Side-chain changes in a minibinder against an ArsR-type protein

The target was an ArsR-type helix-turn-helix domain-containing protein from Leuconostoc. Its binding site was largely helical, with a nonpolar patch bordered by charged side chains.

The target sequence was: MDQKLIIETEKIFKLLGNKQRLTILVLLRAHEYTVSEIIDILDMEQSAVSHQLKLLREAQLVQPKREGRKVVYALSDSHVLTLLKNAMDHVEHRLENDI

The starting design, a minibinder of 84 residues, was: PRFTFESAHRTLRRAARDGRSGRRLDRILDRLRRRAPGLARLFRRTLASDDAEPFRDAMDLMRLQGFDRIVRDLKRLYVAVARQ

This is the structural model for those sequences.
């Protein structure tokens, strides 16, 4: 197995292991949002949102896209979307079975 | 009925149109709105659409943001309406 592939995959899972970053990624599954919209919906501080988006962009999990005079963020990769869905589906099945 | 996000979405959309169930739903969402108005607006938008994926996203976001009791109350409403 390529050593670079293992290292880069480890980086992805480390990034996903943060509640704020995970929450932003979940929000972006179905829609693109501006930083202002992410702040408003998630009730996060602007500096926290900006910081998390920077880390996610550098890892190519999200990408900015220019729409007219504003910038929106979206997931970069449908594989990231599938990974998130699978992980959360698995946890959801376990939680549904817990009383 | 078996829980899926799709069936919960349809059932809560039906509840929103019913007078009694709609009032219960509104009370639950008003509790969300007072603490997280942006998330409450997002959730209500998902009930105006027949696409269950944004509804799933909003439910997951409520759990991640610490609104587990709101999620539980919505599920209790779903169960009550589905039994009708």
């Amino acid at each position: 197995m390529d050593q670079k592939l293992i290292i880069e995959t480890e980086k992805i899972f480390k990034l996903l292991g943060n509640k704020q970053r995970l929450t932003i990624l979940v929000l972006l599954r179905a829609h693109e949002y501006t930083v202002s919209e992410i702040i408003d919906i998630l009730d996060m501080e602007q500096s926290a949102v900006s910081h998390q988006l920077k880390l996610l962009r550098e890892a190519q999990l999200v990408q900015p896209k220019r729409e007219g005079r504003k910038v929106v963020y979206a997931l970069s990769d449908s594989h990231v979307l599938t990974l998130l869905k699978n992980a959360m589906d698995h946890v959801e099945h376990r939680l549904e079975n817990d009383i | 009925p078996r829980f899926t996000f799709e069936s919960a979405h349809r059932t809560l959309r039906r509840a929103a149109r019913d007078g009694r169930s709609g009032r219960r739903l509104d009370r639950i969402l008003d509790r969300l709105r007072r603490r997280a108005p942006g998330l409450a607006r997002l959730f209500r938008r998902t009930l105006a659409s027949d696409d269950a994926e944004p509804f799933r996203d909003a439910m997951d976001l409520m759990r991640l943001q610490g609104f587990d009791r709101i999620v539980r109350d919505l599920k209790r409403l779903y169960v009550a309406v589905a039994r009708q």

All structures and effects on binding described here came from computational prediction, and none was measured in a laboratory.

On the target, L22, T23, V26, L27 and A30 lay along one helix, together with the basic K19 and R29. The site also took in the stretch from D40 to D43 and a later helix bearing K85, M88, D89 and E92. The starting binder met this surface mainly through its fourth helix, using R56, D57, D60, L61, L64 and Q65. Every change below was made in the binder.

Round 1 combined F5M with L64F, and the predicted call on binding was no difference. Binder F64 kept the backbone hydrogen bond to target K19 and the contacts with L22, T23 and V26, and also reached M88. M5 only grazed target E92, against which F5 had rested. The changes may have been neutral or may have offset each other, and neither was kept.

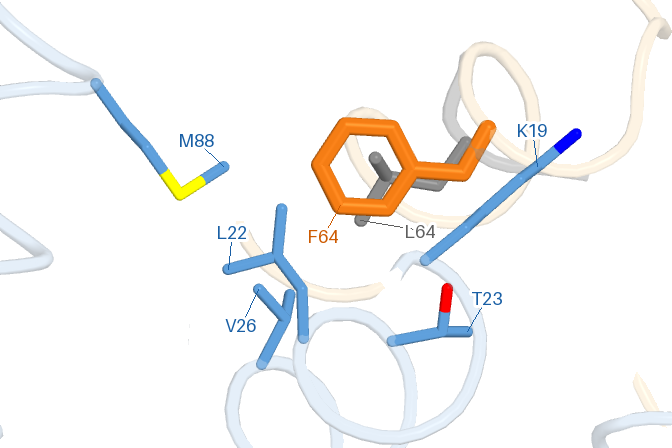
L64F is shown with the old side chain in gray, the new one in orange, and target K19, L22, T23, V26 and M88 in blue. In every panel, a dashed line is a polar contact in that particular model; the discussion ignores those that don't recur across predictions.

In the R56Q variant of round 2, predicted recognition of the target was about equal to that of the starting design. The arginine had formed a salt bridge with target D89 but also lay near the positive R29 and K85. Glutamine made only glancing contact with these residues, so an attraction and some repulsion probably disappeared together. R56 stayed.

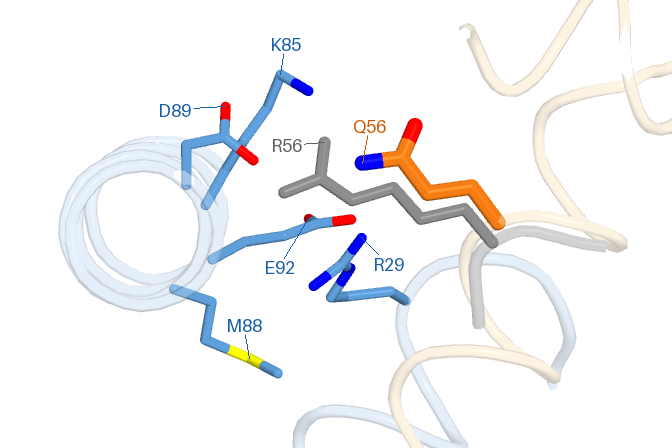
R56Q is shown with target R29, K85, M88, D89 and E92.

D57V, when placed in the starting design in round 3, favorably shifted modelled binding. The aspartate had made a salt bridge with target R29 and a hydrogen bond to the backbone of A30. Valine gave these up and nestled against V26, R29 and A30. Burying a charge costs it favorable contact with water, which may explain why a small nonpolar group suited this spot better. D57V was carried forward.

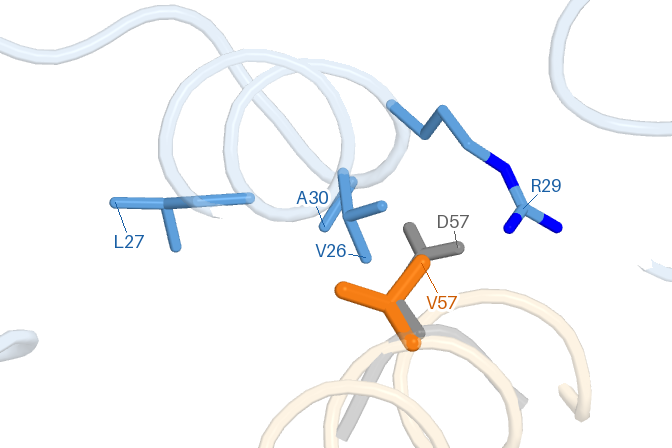
D57V is shown with target V26, L27, R29 and A30.

For Q65H in round 4, the call was that predicted binding was sharply down. Glutamine, in the best design so far, lay against target T23 and hydrogen-bonded to the backbone of target L42. Histidine kept the T23 contact but lost the bond. Its rigid ring may have fitted poorly where a flexible chain had been, and the change was discarded.

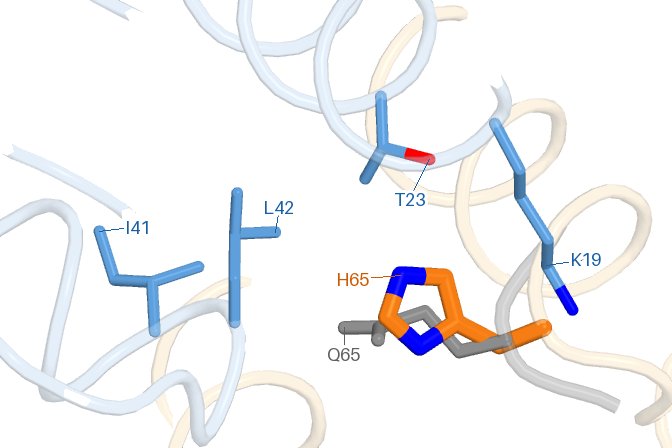
Q65H is shown with target K19, T23, I41 and L42.

Per the model, L42H in round 5 probably did not alter affinity. The binder's L42, in its third helix, had only skimmed target L27, Y33 and I41. Histidine pressed more closely on I41, and binder P37 and G38 engaged target D43, but binder L64 and Q65 lost their hydrogen bonds to the target. Gains and losses apparently balanced, and leucine was retained.

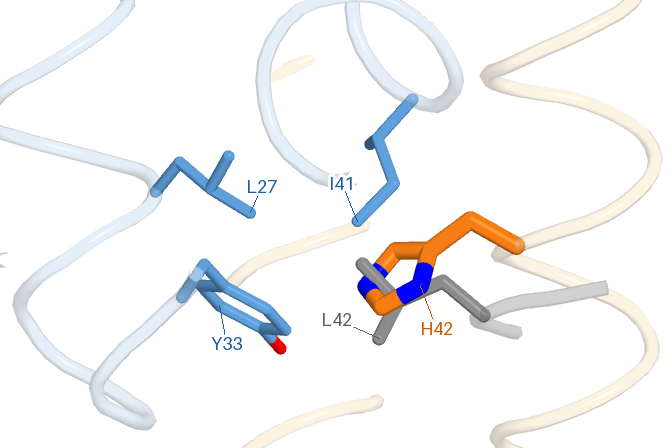
L42H is shown with target L27, Y33 and I41.

Round 6 tried Q65F, and the predicted call on binding was worse. Phenylalanine lay against target T23 and L42, but its side chain could not replace glutamine's hydrogen bond to the L42 backbone. As with histidine, a ring seemed ill suited to this position, despite the added nonpolar contact. Q65 remained.

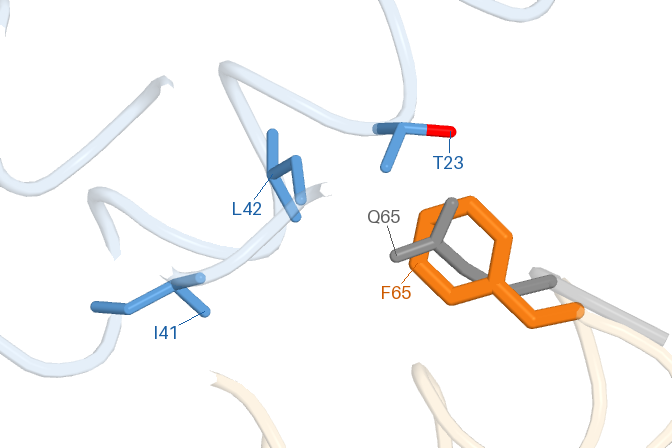
Q65F is shown with target T23, I41 and L42.

In the R41A variant of round 7, computed recognition matched that of the best design so far. Alanine removed the third helix's salt bridge to target D40 and made no lasting contact of its own. Salt bridges often add little when water can satisfy the separated charges, which may have been the case here. The change was not adopted.

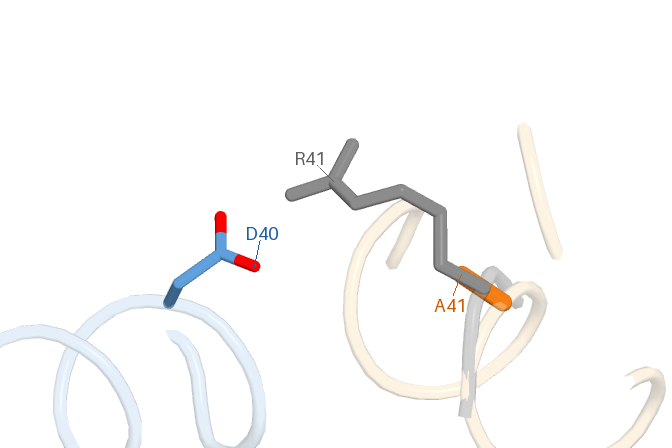
R41A is shown with target D40.

P54L, introduced in round 8, moved predicted binding in a favorable direction. Proline, early in the binder's fourth helix, had scarcely reached target A30, whereas leucine settled against it. The longer side chain plausibly extended the nonpolar contact made by binder V57, although removing proline could also have affected the helix itself. Binder F5 lost its contact with target E92. P54L joined D57V in the best design so far.

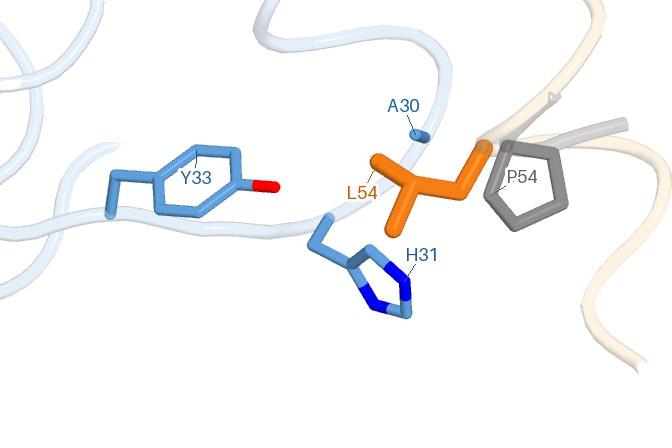
P54L is shown with target A30, H31 and Y33.

The call for G38K in round 9 was that modelled binding fell steeply. The glycine backbone, in the third helix, had hydrogen-bonded to target D43. Lysine instead formed a salt bridge with target D40, while binder R41 lost its own. Also gone were the backbone-to-backbone hydrogen bond between binder L39 and target I41 and the contact of binder L61 with target T23. A side chain here probably held the backbones apart, and G38 was kept.

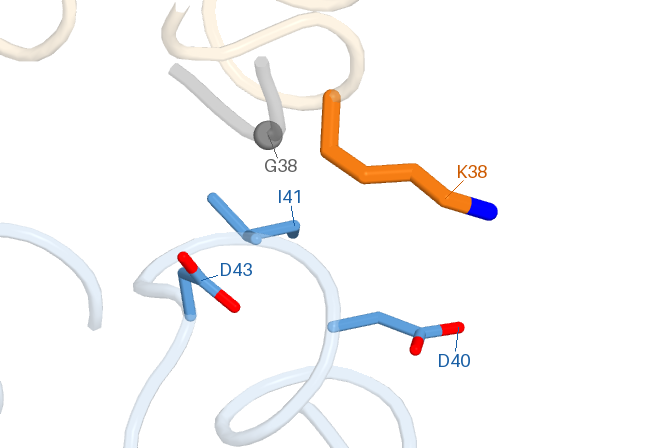
G38K is shown with target D40, I41 and D43.

According to the model, R56N in round 10 probably left affinity unchanged. The short asparagine lost the salt bridge to target D89 and only brushed R29, but it also removed a positive charge from beside that arginine. The trade resembled the one in round 2, and R56 again stayed.

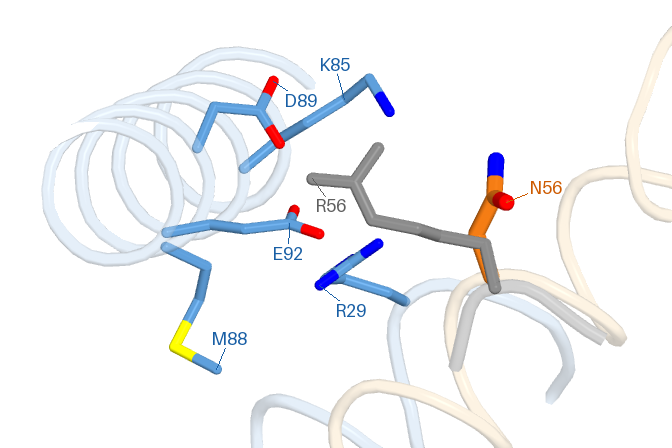
R56N is shown with target R29, K85, M88, D89 and E92.

Round 11 tested G38I, and the predicted call on binding was far worse. Isoleucine leaned on target D40 and I41, but the backbone hydrogen bonds to D43 and I41 vanished, as did binder R41's salt bridge and binder L61's contact with target T23. Since a charged and a nonpolar residue did similar damage, bulk was the likely cause. Glycine was retained.

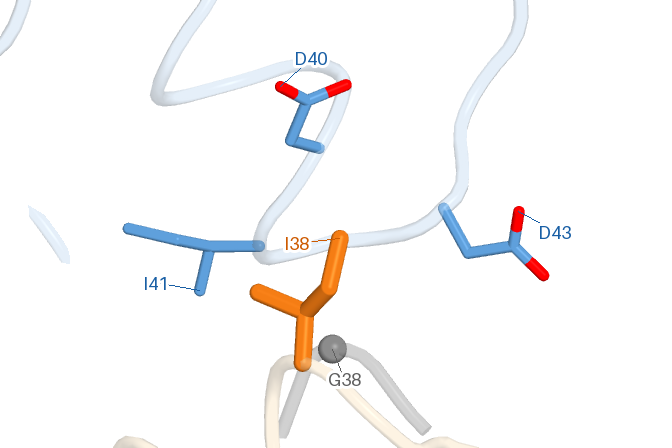
G38I is shown with target D40, I41 and D43.

Round 12 returned to R56Q, now alongside V57 and L54, and predicted recognition equalled that of the best design so far. This time glutamine hydrogen-bonded to target K85 and D89 in place of the arginine's salt bridge. Neutral polar contacts seemed to serve about as well as the charged one, and the design was left as it stood.

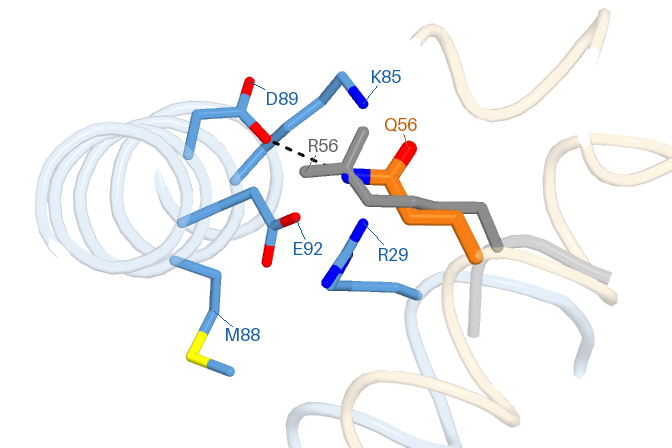
R56Q is shown with target R29, K85, M88, D89 and E92.

R2Y and L61P, placed together in round 13, shifted predicted binding very unfavorably. The model could not place this variant reliably on the target. Binder R2, in a loop, had made no stable contact, whereas L61 had sat against target T23, V26, L27 and L42. Proline in mid-helix would shrink that contact and interrupt the helical hydrogen bonds, making L61P the likelier cause, although it was not tested alone. Both changes were dropped.

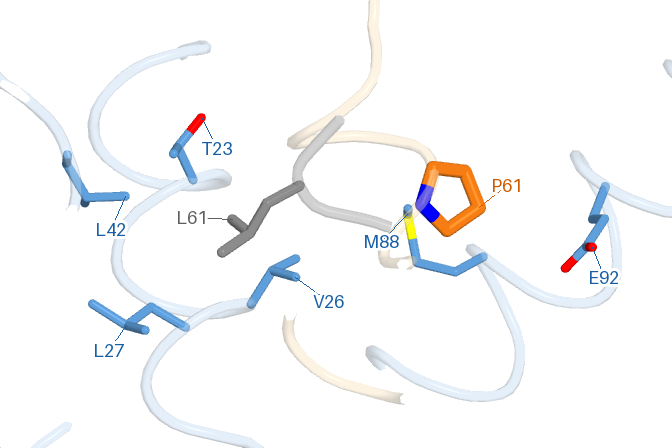
L61P, laid onto the earlier design's pose, is shown with target T23, V26, L27, L42, M88 and E92.

For D60H with Q65M in round 14, the call was that computed binding was flat. Histidine gave up the aspartate's salt bridge to target R29, stayed against M88 and hydrogen-bonded to E92. Methionine rested on target L42, where Q65 by now made only light contact. Position 65 thus appeared to tolerate a flexible nonpolar chain, although compensation between the changes could not be excluded. Neither was kept.

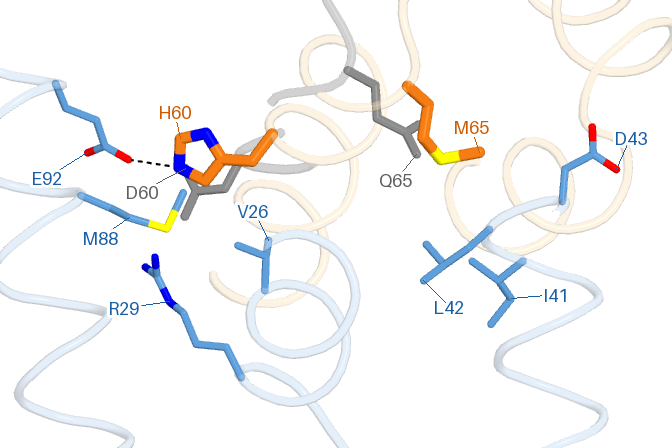
D60H and Q65M are shown with target V26, R29, I41, L42, D43, M88 and E92.

Per the model, L39W with V57F in round 15 probably lowered affinity greatly. No dependable arrangement of the complex emerged, so the new contacts were unknown. Previously, binder L39 had bonded backbone to backbone with target I41, and V57 had fitted among target V26, L27, R29 and A30. A large aromatic group could have crowded either place, and the pair was rejected.

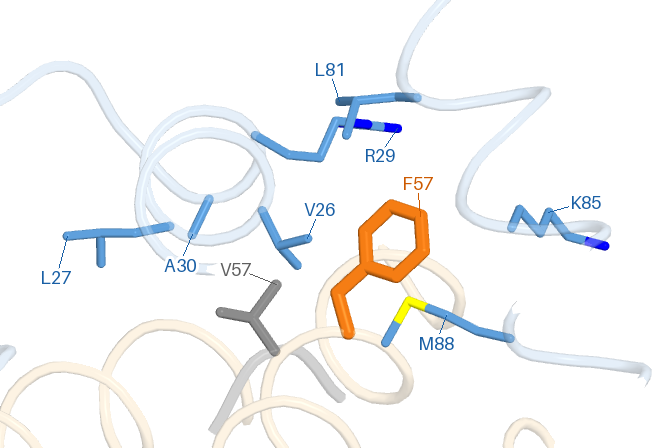
V57F is shown with target V26, L27, R29, A30, L81, K85 and M88.

Round 16 paired P37V with D51T, and the predicted call on binding was worse. Binder P37 had rested on target D43, and the loop residue D51 had lightly touched target H31. Neither replacement held a steady contact. Binder E53 also lost a salt bridge to target R29, and V57 drew away from target V26 and R29. This suggested a shift in how the fourth helix sat, which could not be assigned to either change alone. Both were discarded.

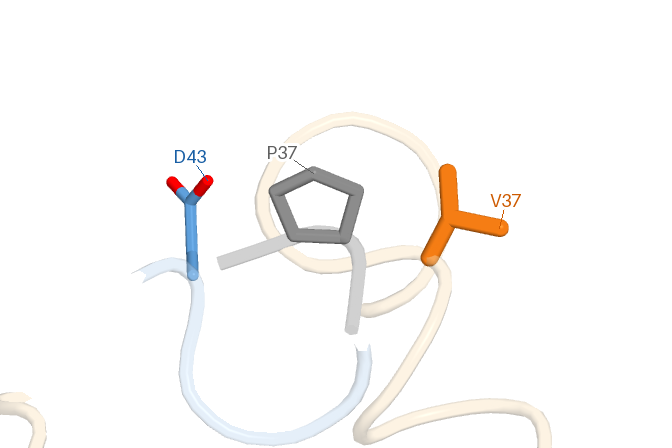
P37V is shown with target D43.

In the round 17 variant, carrying L29I and A36M, predicted recognition improved over the best design so far. Binder position 29, in the second helix, had no steady target contact before or after. In the loop at position 36, alanine had only grazed target D43, while methionine reached target L42. That nonpolar contact offered a plausible explanation, but an internal effect of I29 remained possible. Both changes were carried forward.

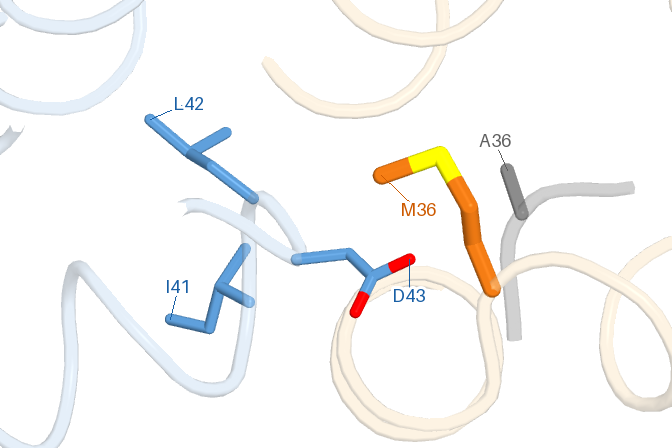
A36M is shown with target I41, L42 and D43.

Q65L, when placed in this design in round 18, left modelled binding where it was. Leucine sat more closely against target T23 than glutamine had, and binder L61 and L64 gained contact with target T23 and L22, respectively. These additions brought no evident benefit, but the result suggested that position 65 did not need a polar group at this stage. Q65 stayed.

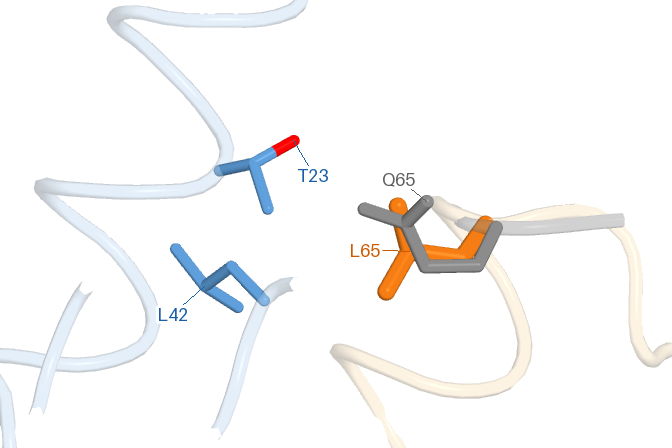
Q65L is shown with target T23 and L42.

The call for M36L with V57Y in round 19 was that predicted binding was far down. Binder residue 36 moved from target L42 to D43. Tyrosine hydrogen-bonded to target R29 and still touched A30, but lacked valine's contact with V26 and L27. Binder D60 also lost its salt bridge to R29, and L61 its contact with target L42. Together with round 15, this hinted that position 57 had little room for a ring, though neither round isolated that change. The pair was dropped.

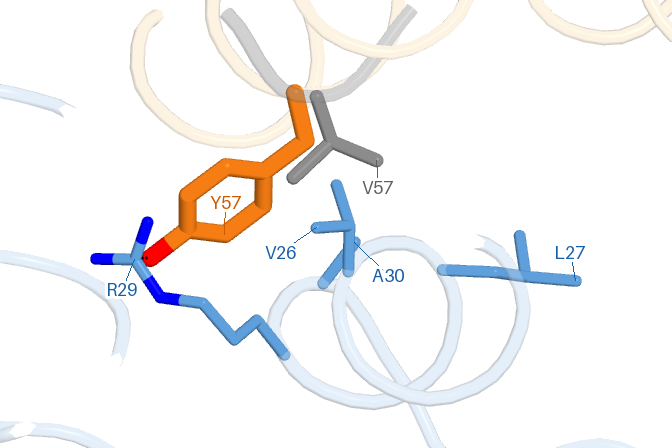
V57Y is shown with target V26, L27, R29 and A30.

The best design overall came from round 17 and carried L29I, A36M, P54L and D57V. It was predicted to bind far better than the start, with a confidently modelled interface.

Its sequence was: PRFTFESAHRTLRRAARDGRSGRRLDRIIDRLRRRMPGLARLFRRTLASDDAELFRVAMDLMRLQGFDRIVRDLKRLYVAVARQ

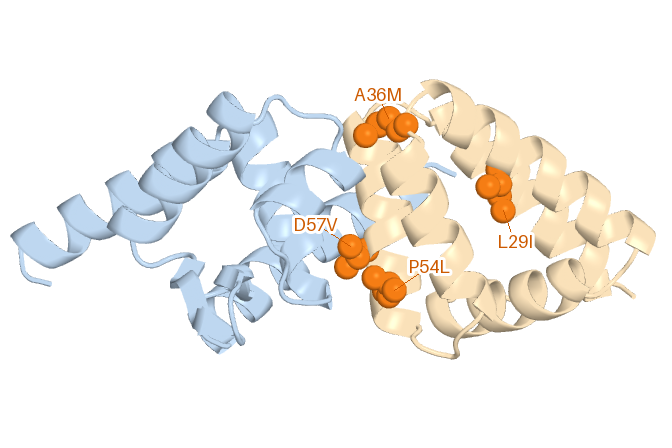
The whole final complex is shown with the target in pale blue, the binder in pale orange, and the side chains that differ from the start as orange spheres.

Taken together, the predictions favored a binder whose fourth helix laid aliphatic side chains over target V26, L27 and A30. This meant a compact valine at position 57 and leucines at 54 and 61, with a nonpolar residue at 64 reaching target M88. They also favored glycine at binder position 38, apparently to let the L39 backbone bond to target I41. Methionine at 36, lying against target L42, was favored in company with I29.

Around this center, binder E53 and D60 paired with target R29, and binder R63 with target E92, although their individual worth was untested. The salt bridges from binder R41 and R56 appeared dispensable. The predictions argued against bulk at 38 and against rings at 65, where glutamine or a nonpolar side chain without a ring was acceptable. On the weaker evidence of paired changes, they also argued against aromatic residues at 57, tryptophan at 39, proline at 61, and replacing P37 together with D51.